The target is a DUF1311 domain-containing protein from Massilia atriviolacea.

Target sequence: MNVPAMKYLLLSIALFAGAAARAEPPMSESMIRAVATKMGTTPAEVRRRIGADRCERVVDEMIGCSTVYLRANEIRMEEQLARAQQRLPDAKEREKLDRAQQAWIAFRDASCAYQERAHAGRTAYPLMETACQSLMTEERTRTLRGYADCRSQGC

Starting minibinder: MTRLERRERVLDYLRDEYAPKLGTKKAAEKAIEGLDELVETVRRNPSMPSEAYWKAIFRVLRRAERA

Here is the predicted structure of the unmutated complex.
Amino acid sequence: MNVPAMKYLLLSIALFAGAAARAEPPMSESMIRAVATKMGTTPAEVRRRIGADRCERVVDEMIGCSTVYLRANEIRMEEQLARAQQRLPDAKEREKLDRAQQAWIAFRDASCAYQERAHAGRTAYPLMETACQSLMTEERTRTLRGYADCRSQGC
Amino acid sequence: MTRLERRERVLDYLRDEYAPKLGTKKAAEKAIEGLDELVETVRRNPSMPSEAYWKAIFRVLRRAERA
């Protein structure tokens, strides 16, 4: 076994690693536009906030970055809510789901403010609150997807 | 400044300036321990997405307050 075989092995590993190694998770252009709309800003500003050079430099920029990811999670949740409502034939049932969702949003916000209260008034508090909301929103999205995917009347 | 150097500077700030002032000594000690572990994690995972990174910070600090 000599040096030329080692060169081919290293090249092959680099090609596979390069093909699989995206440094940042891709946010689709359609999601970037949707987040910008939801936040009342531009797609360029959304891209700026989630750039690695901005999202990892200081805690304050991490707060701006994490807010973008929270809005993306909320859009994903809203997509599952819409799917769940489309499967309900009765307007009264759709209205009940809408009320449950509105109550859940209020609960999320209050719950995260309470859970992260030890950080209130300190530099990491907005990050703690935003991350709490983001994780709760991911959980709610799974529940709503279950409603949307349900094949029975009792979902 | 490299991505790792930026991440380490934020974690150093949290470890040295932020965590010692948590509400209890136990929470401060647990937060410092978790932040030290997170430094090693980011060193081993240079392609860690930014979202995973700031979520890891959150989990360290939350877990420390619940200890």

All structures, and all verdicts on whether a mutation helps or hurts binding, are computed rather than measured.

## Variant 1: L22R and P49I

Both mutations fall in binder loops, where L22 grazes target H119 and R122, and P49 grazes target A23 and E24. Predicted binding is much weaker than for the reference, the best design so far and here the starting one. No reliable pose emerges, and the effects of the two mutations cannot be separated.

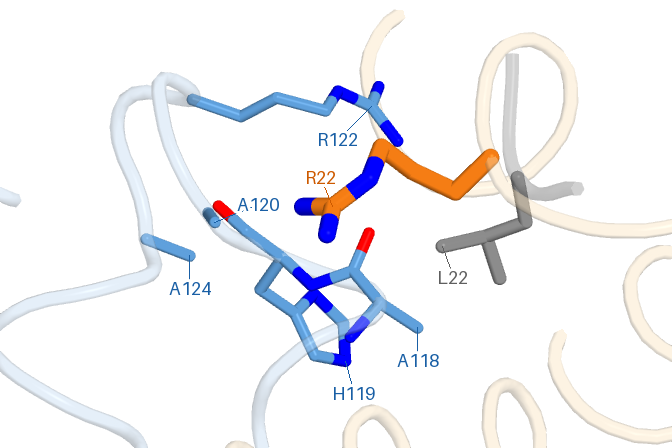
L22R overlaid on the reference pose near target H119 and R122, with the old side chain gray, the new one orange and target residues blue. Throughout, dashed lines are the polar contacts of just the one model drawn; the text counts only contacts that most of the models share.

## Variant 2: W54F

W54, in the binder's helix 3, lies against target S66, Y69, L127 and A131. Phenylalanine here makes a far poorer predicted binder, with no dependable pose. The smaller ring probably cannot span the surface that tryptophan covers.

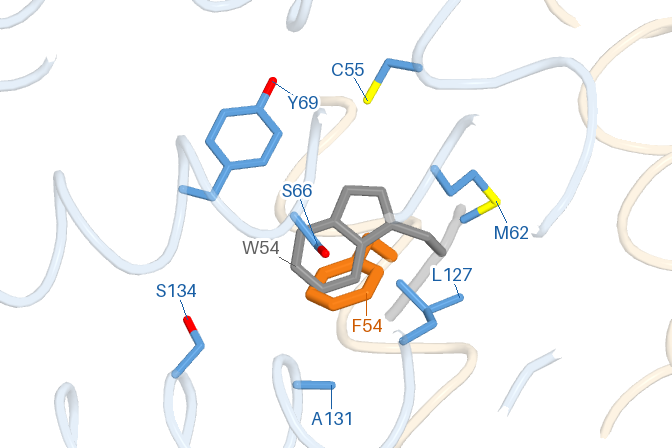
W54F among target S66, Y69, L127 and A131.

## Variant 3: L22I and S50V

Binder L22 skims target H119 and R122, while S50 in helix 3 touches target C55 and hydrogen-bonds to E56. Predicted binding is about unchanged, and the reference stays. I22 rests on target H119, and V50 gives up the hydrogen bond but reaches target Y69, so added packing may offset lost polar contact.

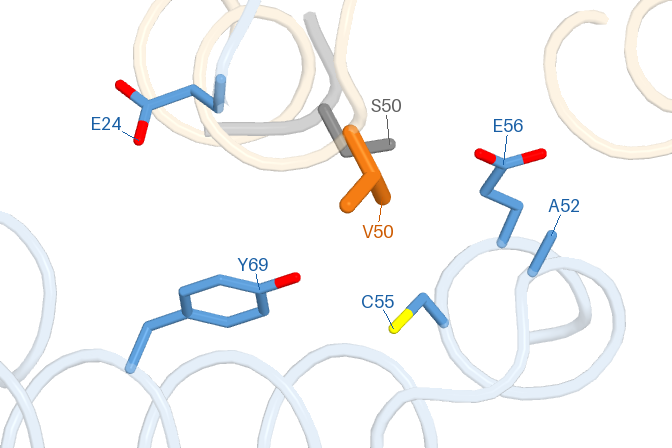
S50V beside target C55, E56 and Y69.

## Variant 4: Y18W

Y18, in the binder's helix 1, nestles against target H119, R122 and A124, hydrogen-bonding to H119 and, through backbone, to R122. The mutation is predicted to diminish binding sharply. No trustworthy pose is found; tryptophan is bulkier and lacks the hydroxyl, and either difference could spoil the fit.

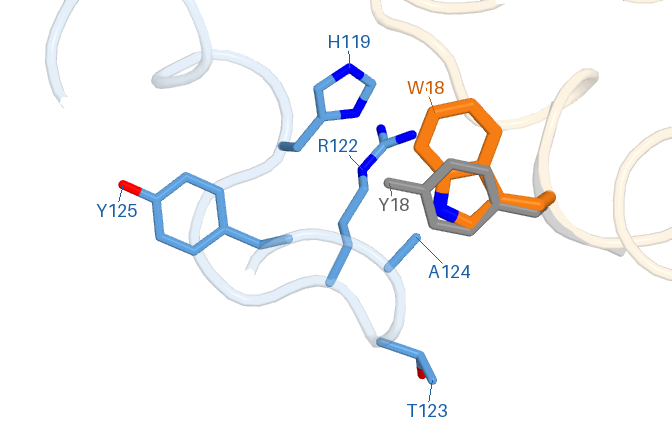
Y18W near target H119, R122 and A124.

## Variant 5: R7K and L22M

R7 in the binder's helix 1 forms a salt bridge with target E56, and binder L22 lightly touches target H119 and R122. This variant is a much better predicted binder and becomes the reference, carrying both mutations forward. K7 keeps the salt bridge and M22 remains peripheral. Small shifts elsewhere, such as binder E65 meeting target H119, do not explain a gain this large.

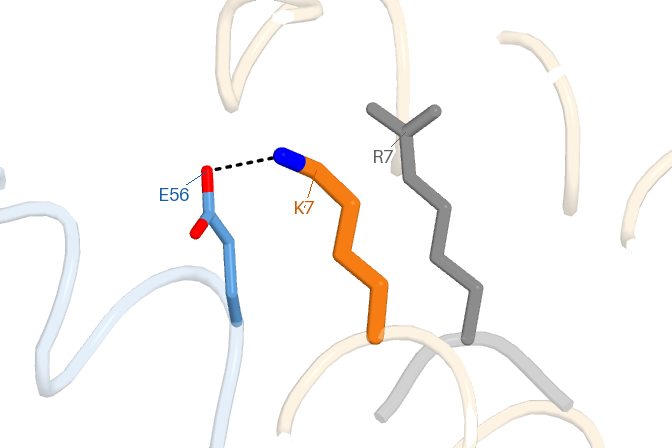
R7K next to target E56.

## Variant 6: V10D

Binder V10, in helix 1, sits against target R57, V58 and M62. With aspartate, predicted binding is weaker. D10 retains only V58, and a carboxylate is probably ill suited to this largely nonpolar patch, even with an arginine nearby.

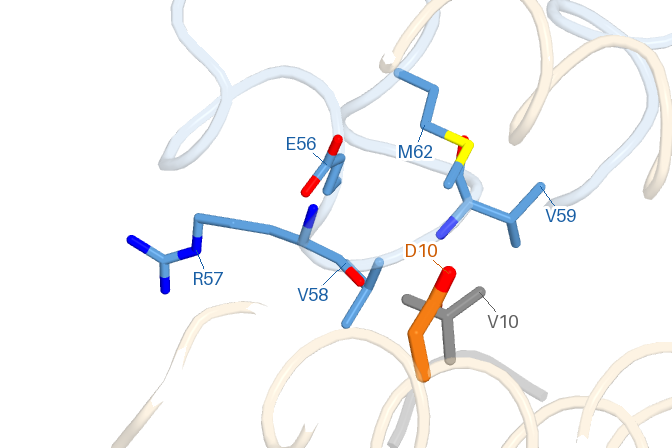
V10D with target R57, V58 and M62.

## Variant 7: P49V and E51I

Binder P49 brushes target E24 and E56, while E51 in helix 3 leans on target Y69, close to the like charge of E138. Together the mutations are predicted to diminish binding greatly. V49 meets target E24, and I51 keeps Y69 without the repulsion, so these contacts do not explain the loss. Both variants replacing this proline fare badly, suggesting that it shapes the loop, though neither isolates it.

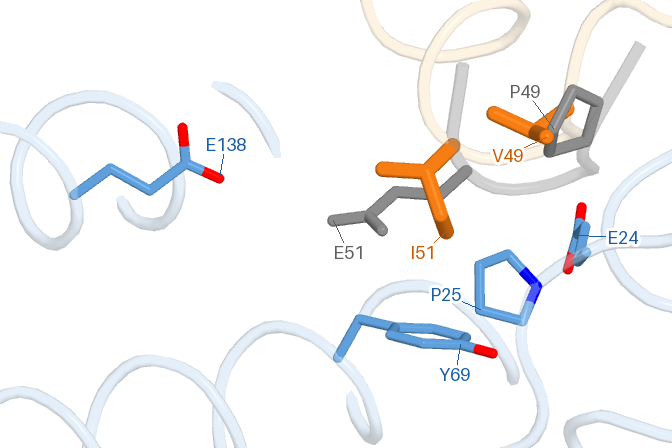
P49V and E51I near target E24, Y69 and E138.

## Variant 8: I57V

In this reference, I57 of the binder's helix 3 makes only glancing contact with target M62 and L127. Predicted binding is stronger with valine, and I57V joins the reference. V57 settles against target L127, perhaps because a side chain one carbon smaller lets the helix seat more comfortably.

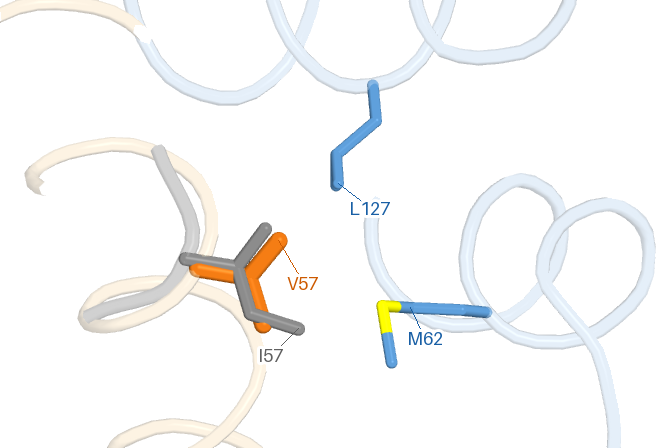
I57V beside target M62 and L127.

## Variant 9: S50N, Y53T and V57I

Along the binder's helix 3, S50 touches target C55 and hydrogen-bonds to E56, Y53 covers target E56 and M62, and V57 meets target L127. The result is a much poorer predicted binder, without a credible pose. Earlier designs dock with I57, so losing the Y53 ring or enlarging S50 probably contributes.

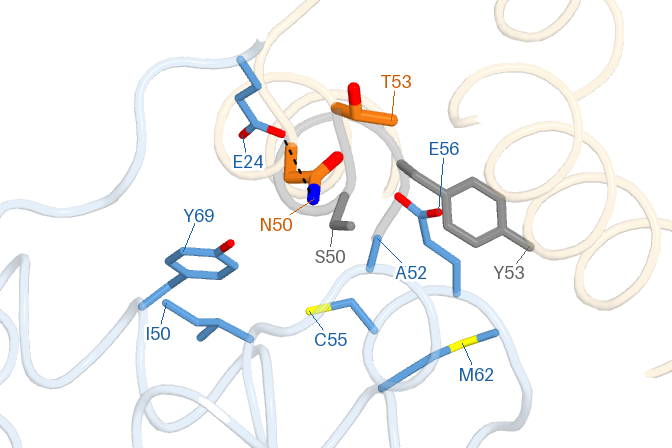
S50N and Y53T near target C55, E56 and M62.

## Variant 10: R6K and E51D

R6 in the binder's helix 1 lies along target D53 and R57, and binder E51 rests on target Y69. Although both charges are conserved, predicted binding is far weaker. K6 moves to target E56, D51 scarcely reaches Y69, and binder R62 loses its salt bridge to target E116. Reach may matter at either position.

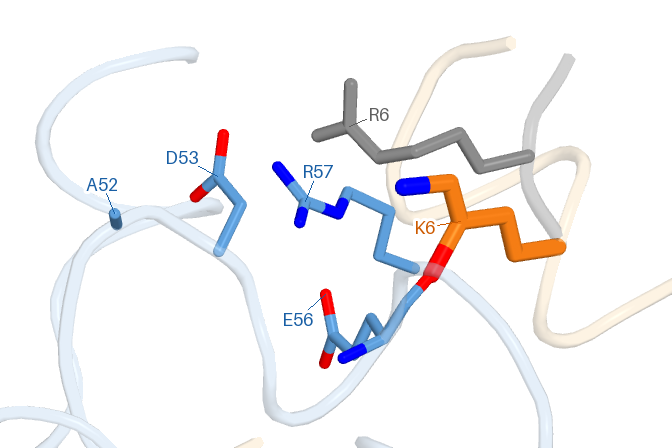
R6K among target D53, E56 and R57.

## Variant 11: Y13P

Binder Y13, in helix 1, contacts target V59 and hydrogen-bonds to T123. Proline is predicted to diminish binding severely. P13 makes no lasting contact, and binder Y18 loses its packing on target A124 and its backbone bond to R122. Besides removing the ring, proline probably distorts the helix.

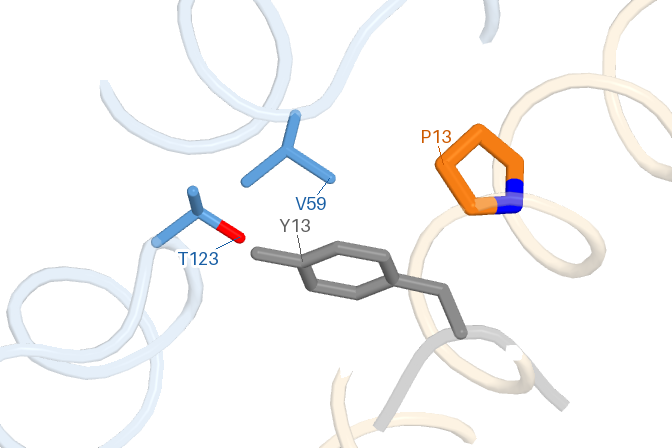
Y13P with target V59 and T123.

## Variant 12: K21R, F58Y and R59F

Binder loop residue K21 grazes target R122. In helix 3, F58 lies on target M128, A131, C132 and L135, while R59 has no consistent partner. The combination is predicted to boost binding, and all three mutations enter the reference.

R21 makes a backbone hydrogen bond with target R122, and F59 covers target L135. Y58 keeps the nonpolar contacts and adds hydrogen bonds to target Q115 and E116, which binder R62 relinquishes. Tyrosine seems suited to a nonpolar patch with a polar rim, but no one mutation can take the credit.

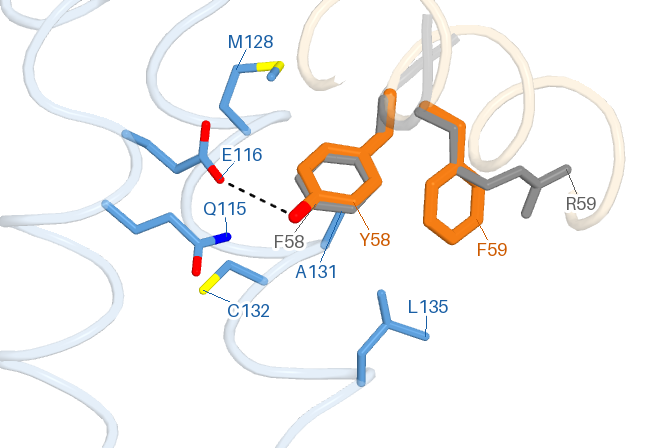
F58Y and R59F near target Q115, E116, M128 and L135.

## Variant 13: R6T

Binder R6 still runs alongside target D53 and R57. Threonine gives a poorer predicted binder. T6 keeps R57 but loses D53, plausibly because it is short and has no positive charge to complement the aspartate.

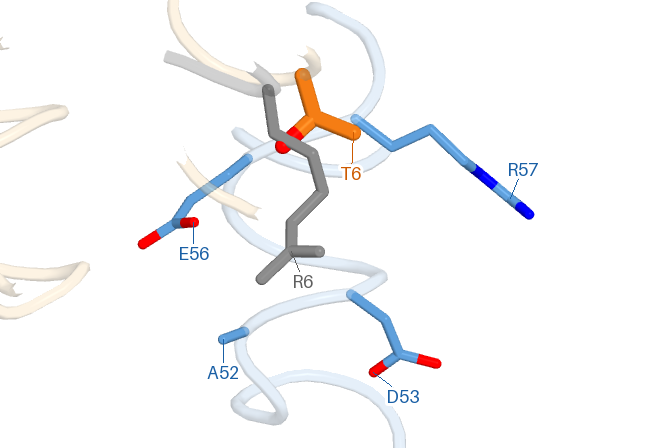
R6T beside target D53 and R57.

## Variant 14: Y18V and Y58H

Binder Y18 hydrogen-bonds to target H119, and binder Y58 to target Q115 and E116, each also packing broadly with its ring. Predicted binding is much weaker, and no reliable pose is obtained. Valine removes one ring and histidine makes the other smaller and more polar; either could be responsible.

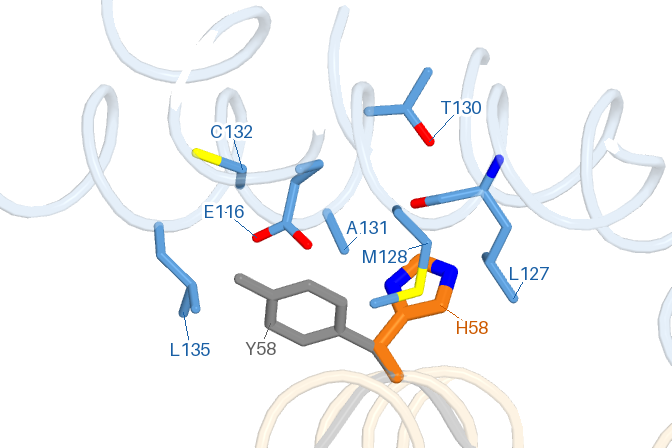
Y58H overlaid on the reference pose near target E116, M128, A131 and L135.

## Variant 15: Y18F and Y53F

These mutations remove the hydroxyls of binder Y18, which hydrogen-bonds to target H119, and binder Y53, which lies over target E56 and M62. The variant is a far poorer predicted binder. F53 retains its partners, whereas F18 keeps its packing on target R122 and A124 but loses H119 and the backbone bond to R122. That points toward the Y18 hydroxyl, consistent with Y18W, though Y53F may contribute.

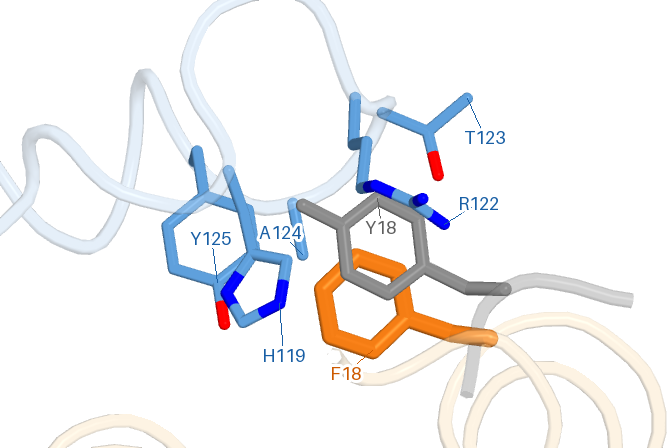
Y18F near target H119, R122 and A124.

## Variant 16: R6I

Isoleucine replaces the binder arginine that contacts target D53 and R57. Predicted binding is far weaker, with no convincing pose. Alongside the lysine and threonine variants, this suggests that the charged surface prefers arginine's length and guanidinium group.

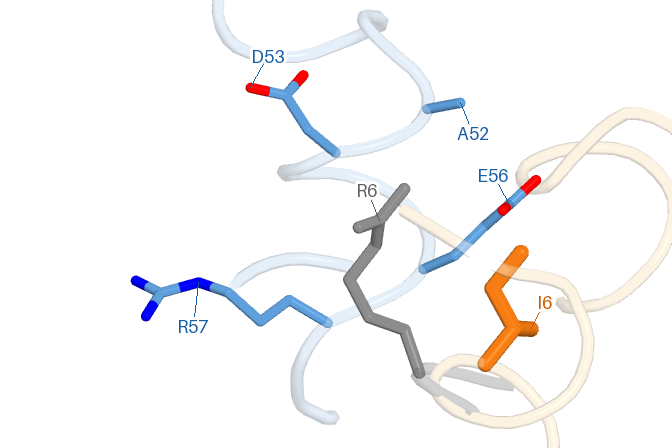
R6I overlaid on the reference pose near target D53 and R57.

## Variant 17: N45D

N45 lies in a binder loop with no regular target contact. Predicted binding is essentially the same, and the mutation is not carried forward. D45 also stays clear of the target, which probably explains why the added charge matters little.

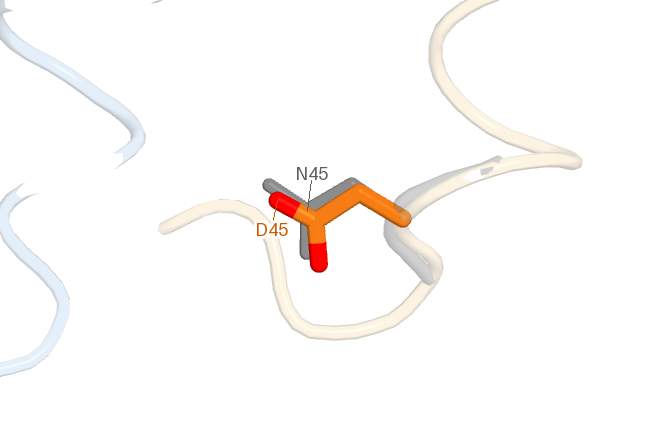
N45D with the old binder overlaid on the new pose and no target residue close enough to be drawn.

## What the predictions favor

The best design is variant 12, which carries R7K, K21R, L22M, I57V, F58Y and R59F. Its modelled interface is confident, and its predicted binding is much stronger than that of the starting design.

Final sequence: MTRLERKERVLDYLRDEYAPRMGTKKAAEKAIEGLDELVETVRRNPSMPSEAYWKAVYFVLRRAERA

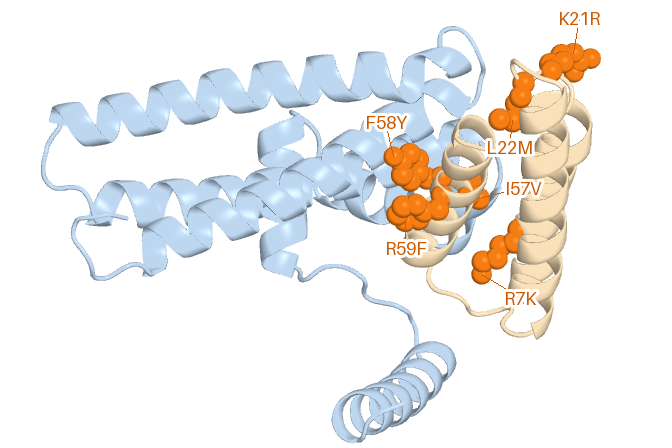
The final complex, with the target pale blue, the binder pale orange and side chains that differ from the start as orange spheres.

On the binder's helix 3, the predictions favor tryptophan at 54 across target S66, Y69, L127 and A131, with a compact valine at 57 against L127. The best design also places rings at binder 53, 58 and 59, over target M62, M128 and L135 respectively, although these are tested only in combinations.

On helix 1, they favor arginine at 6 beside target D53, a nonpolar residue at 10 against V58, and tyrosines at 13 and 18 that hydrogen-bond to target T123 and H119. Basic residues at binder 3 and 7 pair with target E56 in the final model.

The changes to avoid are shrinking binder W54, replacing R6 or Y18, and putting an acid at 10 or a proline at 13. Binder P49 and E51 are safest kept, on evidence from paired mutations only. Similar chemistry is no guarantee against this target, since even W54F carries a large predicted cost.